Substitutions in a nanobody against a Vibrionales HTH cro/C1-type domain-containing protein

The starting design is a 122-residue nanobody that sets all three CDR loops against a mostly helical surface of its target, an HTH cro/C1-type domain-containing protein from Vibrionales. All structures and binding effects described here are computed, not measured.

Target sequence: MLMSQEPIVIALIERRKLGNWSQEKLAASAGMSLKTYQRIERGEADIKMSQYRSITRTLKVTDLDVVLDVVGASEAAAEDVAAASRLLTSEERMLLIKLILSVKKQK

Starting design: EVQLLESGGGEVQPGGSLRLSCAASGSLFILQILSWYRQAPGKQREWVSTIYPHGETYYAESVKGRFTISRDNAKNTLYLQMSSLRAEDTAVYYCARIKFDDSSPDGASHYWGQGTLVTVKP

The two are predicted to dock like this:
Amino acid sequence: MLMSQEPIVIALIERRKLGNWSQEKLAASAGMSLKTYQRIERGEADIKMSQYRSITRTLKVTDLDVVLDVVGASEAAAEDVAAASRLLTSEERMLLIKLILSVKKQK
Amino acid sequence: EVQLLESGGGEVQPGGSLRLSCAASGSLFILQILSWYRQAPGKQREWVSTIYPHGETYYAESVKGRFTISRDNAKNTLYLQMSSLRAEDTAVYYCARIKFDDSSPDGASHYWGQGTLVTVKP
Repeated sequence: MLMSQEPIVIALIERRKLGNWSQEKLAASAGMSLKTYQRIERGEADIKMSQYRSITRTLKVTDLDVVLDVVGASEAAAEDVAAASRLLTSEERMLLIKLILSVKKQK
Repeated sequence: EVQLLESGGGEVQPGGSLRLSCAASGSLFILQILSWYRQAPGKQREWVSTIYPHGETYYAESVKGRFTISRDNAKNTLYLQMSSLRAEDTAVYYCARIKFDDSSPDGASHYWGQGTLVTVKP
């Protein structure tokens, strides 16, 4: 049984809360049962790509938004950042790299 | 290490305005998801506003239209402009940076500042 949330899922949880979406309303709009959605949020079920896409469409967030959330909110392992970056196009990954380089230059 | 230091609190009359500042130390300010929270005496800490690195903002219903969150990346400073203040806005206001933490019940926790007191006089 999986007991931890993926950083991508944590990003979606925060966006749901800030957008004032109940779990029930979001699950319905994303086309899944409340029980299924709650298991995803609790880390008890892996999120499928189709579920991820339905949630991001409902919340009106882009893959880049999600990746930047993970990068900016997490002191996560390189593995977590790498996994999230697979959602991006080559162009979007280049933008992420440029942002990181600009931050390192300031530091 | 992350350090957050709030300032700008004080006493104000109802309907008045204040601007809170939060000086952030540490690296990577431009990438941070930053928030204001507040805690009135005897109450739980409550969320007020959040700003994302791209400038997208969110507000608690109780402050919408009265408070404005902003950031100045050149100065590593987060702001909260408060207007039309009411007695129920009296609280210690905290600057916060979100941290994803899969051991937390909500999957997230925060780095917190020390707080700055805002008192709206009756």

Numbering is sequential along each chain, not by an antibody scheme. In CDR1, L28 and I30 rest on target V103, L31 on target L99, and I33 on target D69. Framework W47 and CDR2 residues T50, Y52 and Y58 surround target L18, while binder H54 meets target L68 and binder E56 pairs with target R15. In CDR3, F100 lies between two target segments, and R97 and D106 form salt bridges with target E75 and K17, respectively. Each variant is compared with its parent, the best design up to that point.

The A108I variant is predicted to be a stronger binder than the parent. In CDR3, A108 only grazes target I10 and E14, whereas isoleucine packs against I10. The larger side chain probably buries hydrophobic surface that a methyl group leaves uncovered. A108I is carried forward.

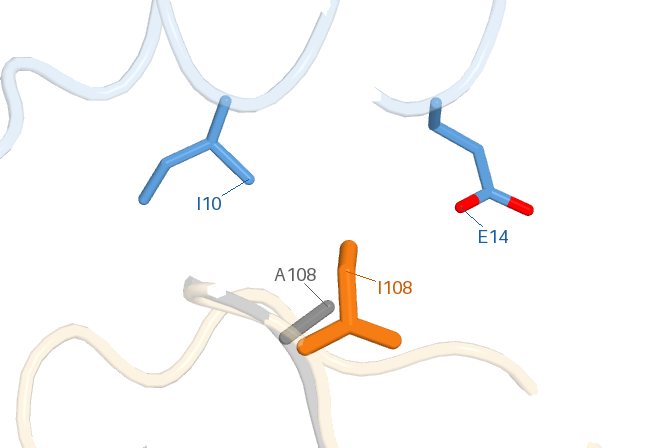
A108I beside target I10 and E14, with the old side chain in gray, the new one in orange and target residues in blue. Dashes in these pictures mark polar contacts in a single prediction; only those that persist from model to model count as bonds in the text.

With Y58V, the modelled interaction is severely undermined. Y58 in CDR2 lies against target L18, and the valine variant has no reliable bound position. A short, branched side chain probably cannot reach as far over the leucine as the ring does. The parent is kept.

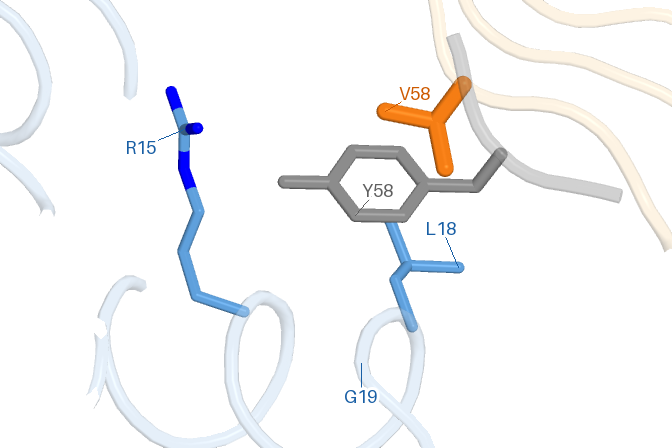
Y58V with target R15, L18 and G19.

After L31H+I33K+G107Y, the nanobody is expected to bind far more loosely. In the parent, L31 and I33 contact target L99 and D69, respectively, and G107 in CDR3 skims target Q5 and I10. The variant cannot be placed with confidence and is dropped. Polar groups in CDR1 or a ring in place of glycine could each be responsible, but their effects are not separated.

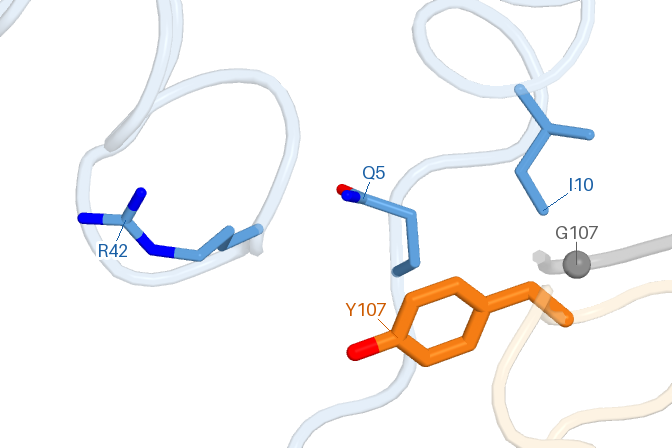
G107Y with target Q5, I10 and R42.

The predicted effect of S27I+L31S+Y52I is highly unfavorable for binding. S27 in CDR1 has no stable target contact, but L31 touches target L99, and Y52 spans target R15, L18 and D69. No dependable complex emerges for the variant. Shrinking two contacting side chains plausibly removes packing, although no single substitution can be blamed. The parent stands.

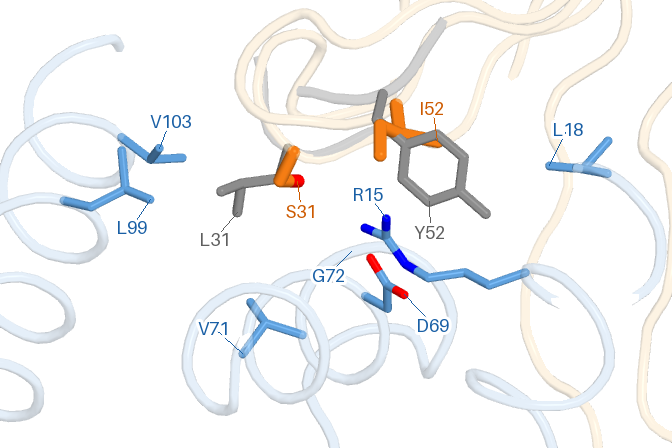
L31S+Y52I overlaid on the parent's pose, with target residues including R15, L18, D69 and L99.

The Y58K+F100V+D102L variant is a far weaker predicted binder and is set aside. It removes the Y58 ring from target L18 and the F100 ring from a site formed by target P7, I10, A11, D69, V70 and A73. Binder D102 only brushes target Q5 in the parent. The variant's placement is uncertain, and losing two aromatic contacts at once is a plausible cause.

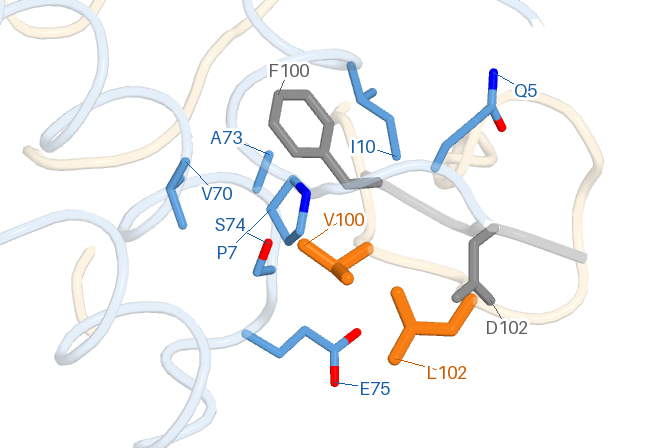
F100V+D102L overlaid on the parent's pose, with target residues including Q5, P7, I10, V70 and A73.

Due to H54L, the computed interaction is reinforced. H54 in CDR2 hydrogen-bonds to target D65 and rests on target L68. Leucine keeps only the L68 contact, and a hydrogen bond from binder Y111 to target E75 also disappears. Improvement despite these losses suggests that a nonpolar partner for target L68 is worth more than the polar contacts. H54L joins the parent.

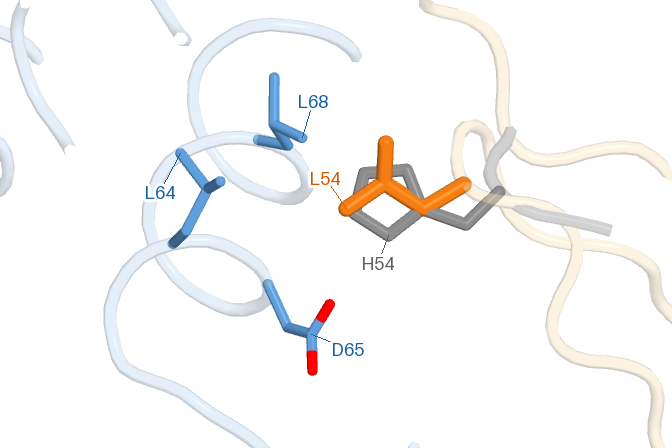
H54L with target L64, D65 and L68.

After L31F+I33H+L54Y, binding is predicted to be much looser. The three aliphatic residues being replaced meet target L99, D69 and L68, respectively, and the model gives no trustworthy arrangement for the rings that succeed them. Together the rings may crowd this stretch of the interface, but their individual costs are unknown. The combination is not retained.

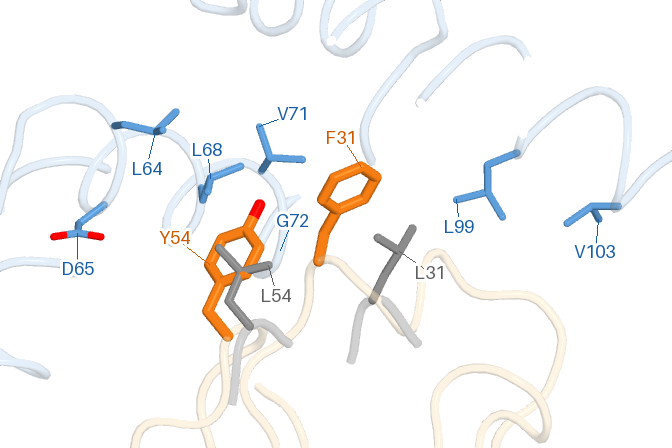
L31F+L54Y with target residues including L64, L68, V71 and L99.

E56T has a favorable effect on predicted binding. E56 in CDR2 forms a salt bridge with target R15 but also sits near the like charge of target D65. Threonine is neutral and touches R15 only lightly. Relief of the repulsion may outweigh the lost ion pair, so a salt bridge is best judged together with its neighbors. E56T is carried forward.

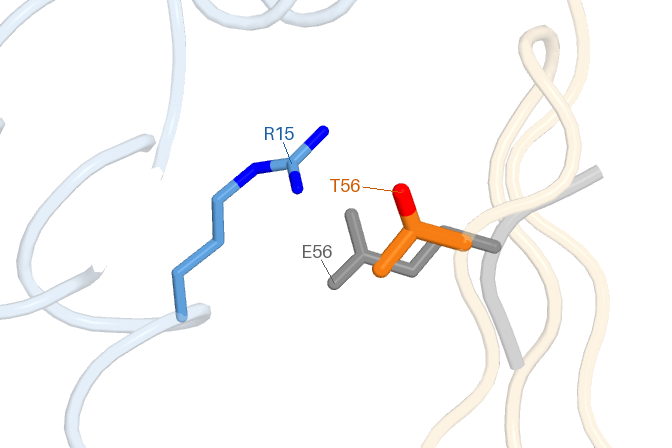
E56T with target R15.

The I33E+I98L+P105R variant is modelled as a far weaker binder than the parent. I33 lies against target D69, while in CDR3, I98 grazes target E14 and A73, and P105 grazes target L2. The variant has no well-defined binding mode. Glutamate beside an aspartate would be expected to repel it, though I33E is not tested alone. The parent is unchanged.

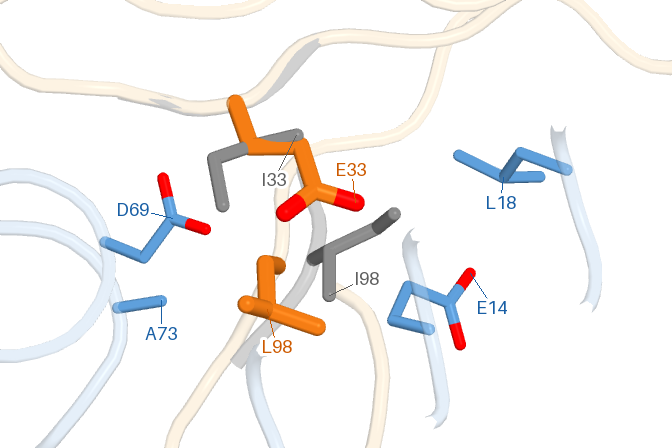
I33E+I98L overlaid on the parent's pose, with target E14, L18, D69 and A73.

With L31F alone, the predicted interaction is essentially undisturbed. Leucine contacts target L99, whereas phenylalanine also reaches target L68, V71 and I100. Elsewhere, binder I98 settles against target E14, and binder Y111 regains its hydrogen bond to target E75. The hydrophobic patch appears to accommodate a ring, but the contacts do not explain the lack of benefit. The parent keeps L31.

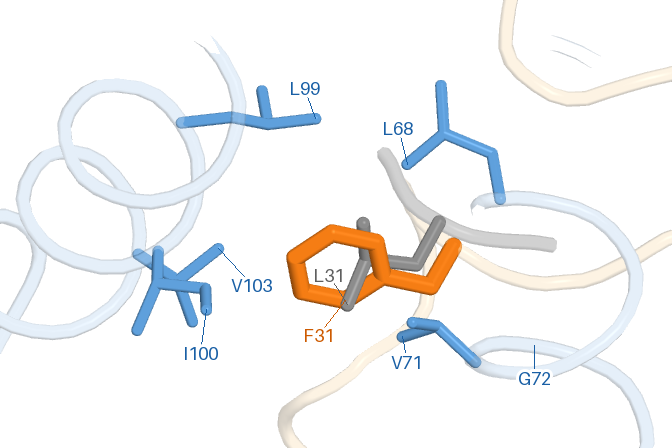
L31F with target L68, V71, G72, L99, I100 and V103.

After Q32A, the nanobody is expected to bind about as before. Neither side chain at this CDR1 position makes a lasting target contact, which probably explains the tolerance. Binder I98 gains packing with target E14, to no evident advantage. Q32A is not adopted.

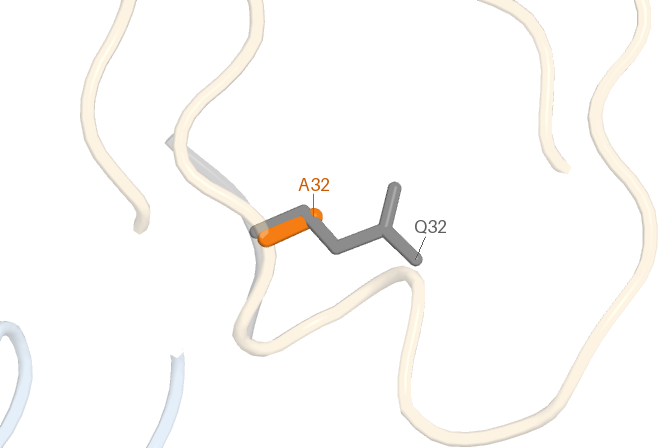
Q32A, with no target residue near enough to be drawn.

The computed effect of L31F+P53A+I98L is favorable for binding. F31 again extends the target L99 contact to L68, V71 and I100. In CDR2, A53 lightly touches target L68, where proline has no stable contact, and L98 adds target G72 to its marginal contacts with E14 and A73. Binder Y111 gains a hydrogen bond and packing with target E75, while binder F100 loses packing with target A11 and D69. Since L31F alone is neutral, the gain presumably needs one or both of the other substitutions, perhaps through a small resettling of the loops. All three are carried forward.

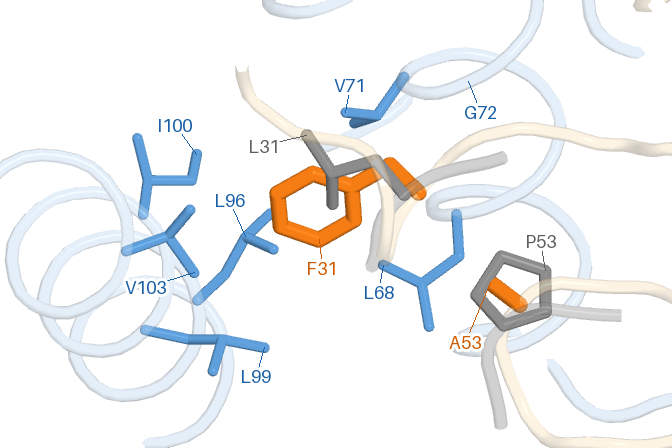
L31F+P53A with target residues including L68, V71, L99 and I100.

The L98H variant is a weaker predicted binder than the parent. Histidine packs against target E14, where leucine only skims E14, G72 and A73. Binder D106 also gains a salt bridge with target K17, and binder I108 gains packing with target I10. These added contacts do not account for the decline, which might reflect the cost of partly burying a polar ring. L98 stays.

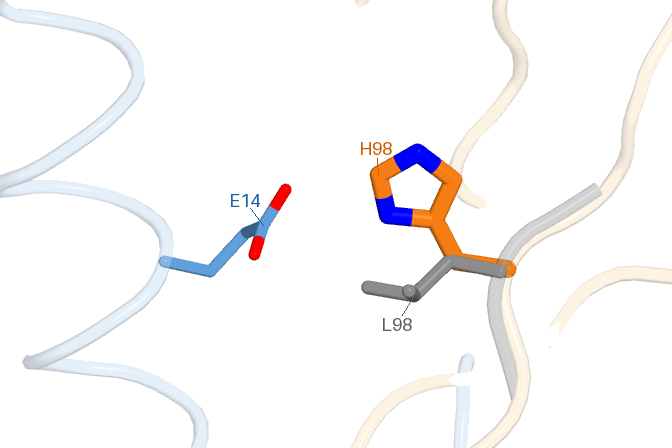
L98H with target E14.

Due to Y52W, the modelled interaction is greatly undermined. Tryptophan keeps the tyrosine's contacts with target R15, L18 and D69 and adds E14, while binder F100 regains target A11. The contacts alone do not explain so large a loss. The bigger ring may fit with strain, or the tyrosine hydroxyl may suit these charged surroundings better. Y52 is retained.

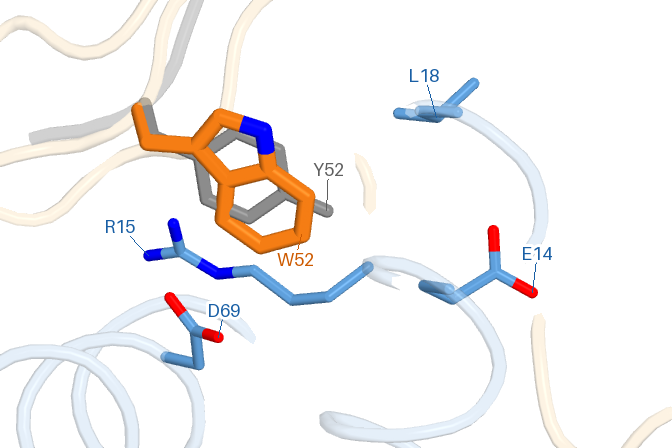
Y52W with target E14, R15, L18 and D69.

After L54F, predicted binding is about the same. Both side chains lie against target L64 and L68, and the ring also reaches target L99, while binder L98 gains packing with target E14. This nonpolar patch seems equally well served by either hydrophobic residue. The parent keeps L54.

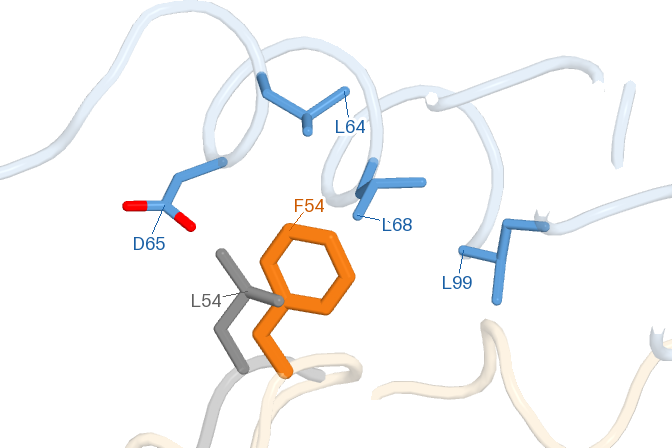
L54F with target L64, D65, L68 and L99.

T56S is neutral for computed binding. Serine, like threonine, makes only glancing contact with target R15. This fits the idea that the earlier gain at this position comes from removing glutamate and owes little to the threonine methyl group. T56 remains.

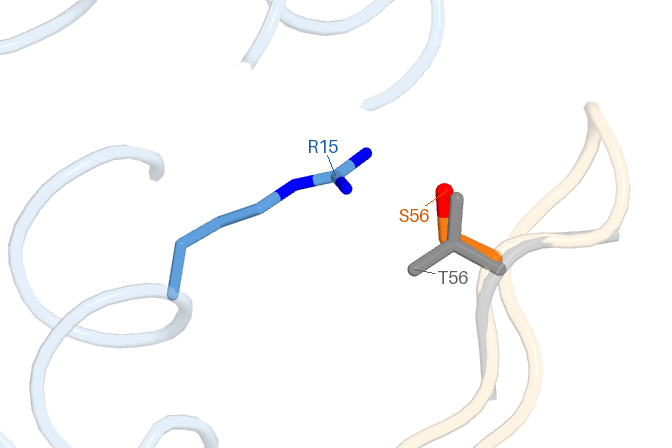
T56S with target R15.

The F100Y variant is predicted to bind much like the parent. Both rings sit among target P7, I10, V70, A73 and S74, and both residues form a backbone-to-backbone hydrogen bond with target A73. Tyrosine adds a hydrogen bond to the backbone of target P7, which may only repay the cost of taking its hydroxyl out of water. F100 is kept.

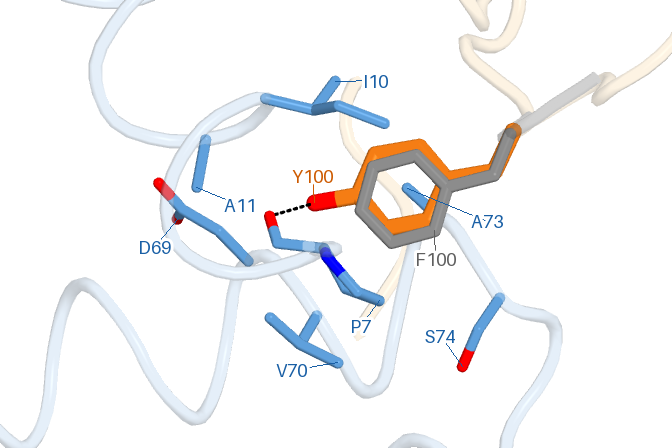
F100Y with target residues including P7, I10, V70, A73 and S74.

The best design overall carries L31F+P53A+H54L+E56T+I98L+A108I. It is predicted to bind far better than the starting design, and its interface is modelled with confidence.

Final design: EVQLLESGGGEVQPGGSLRLSCAASGSLFIFQILSWYRQAPGKQREWVSTIYALGTTYYAESVKGRFTISRDNAKNTLYLQMSSLRAEDTAVYYCARLKFDDSSPDGISHYWGQGTLVTVKP

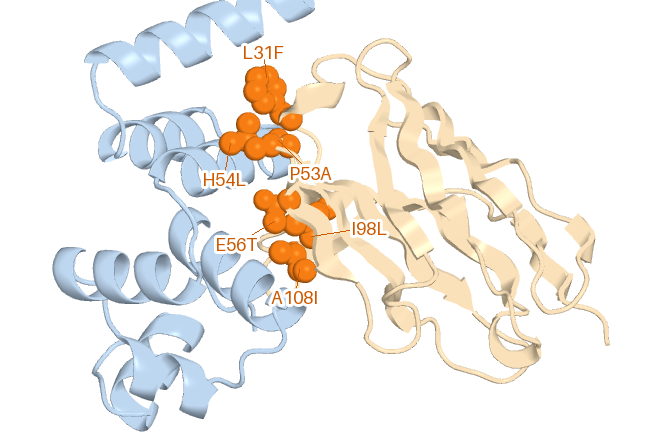
The whole final complex, with the target in pale blue, the binder in pale orange and side chains that differ from the start as orange spheres.

The predictions favor a binder that covers three largely hydrophobic areas of this target. Around target L18, they favor tyrosines at binder positions 52 and 58, alongside W47 and T50. On the patch formed by target L64, L68, V71, L99, I100 and V103, they favor leucine or phenylalanine at binder positions 31 and 54, with L28 and I30 covering the edge. F31 brings a gain only in the company of A53 and L98. In CDR3, either phenylalanine or tyrosine at position 100 suits the site between target P7, I10, V70 and A73, and isoleucine is preferred to alanine at 108, where it ends up against target E14. At the polar margins, a small neutral residue suits binder position 56, and binder Y111 hydrogen-bonds to target E75.

The predictions disfavor valine at binder position 58, tryptophan at 52, histidine at 54 or 98, and glutamate at 56 near target D65. Charged or polar replacements for binder I33 and a small residue at 100 also look risky, although they appear only in combinations. Extra contacts alone do not ensure better predicted binding, and side chains whose size and polarity match the local surface appear to fare best.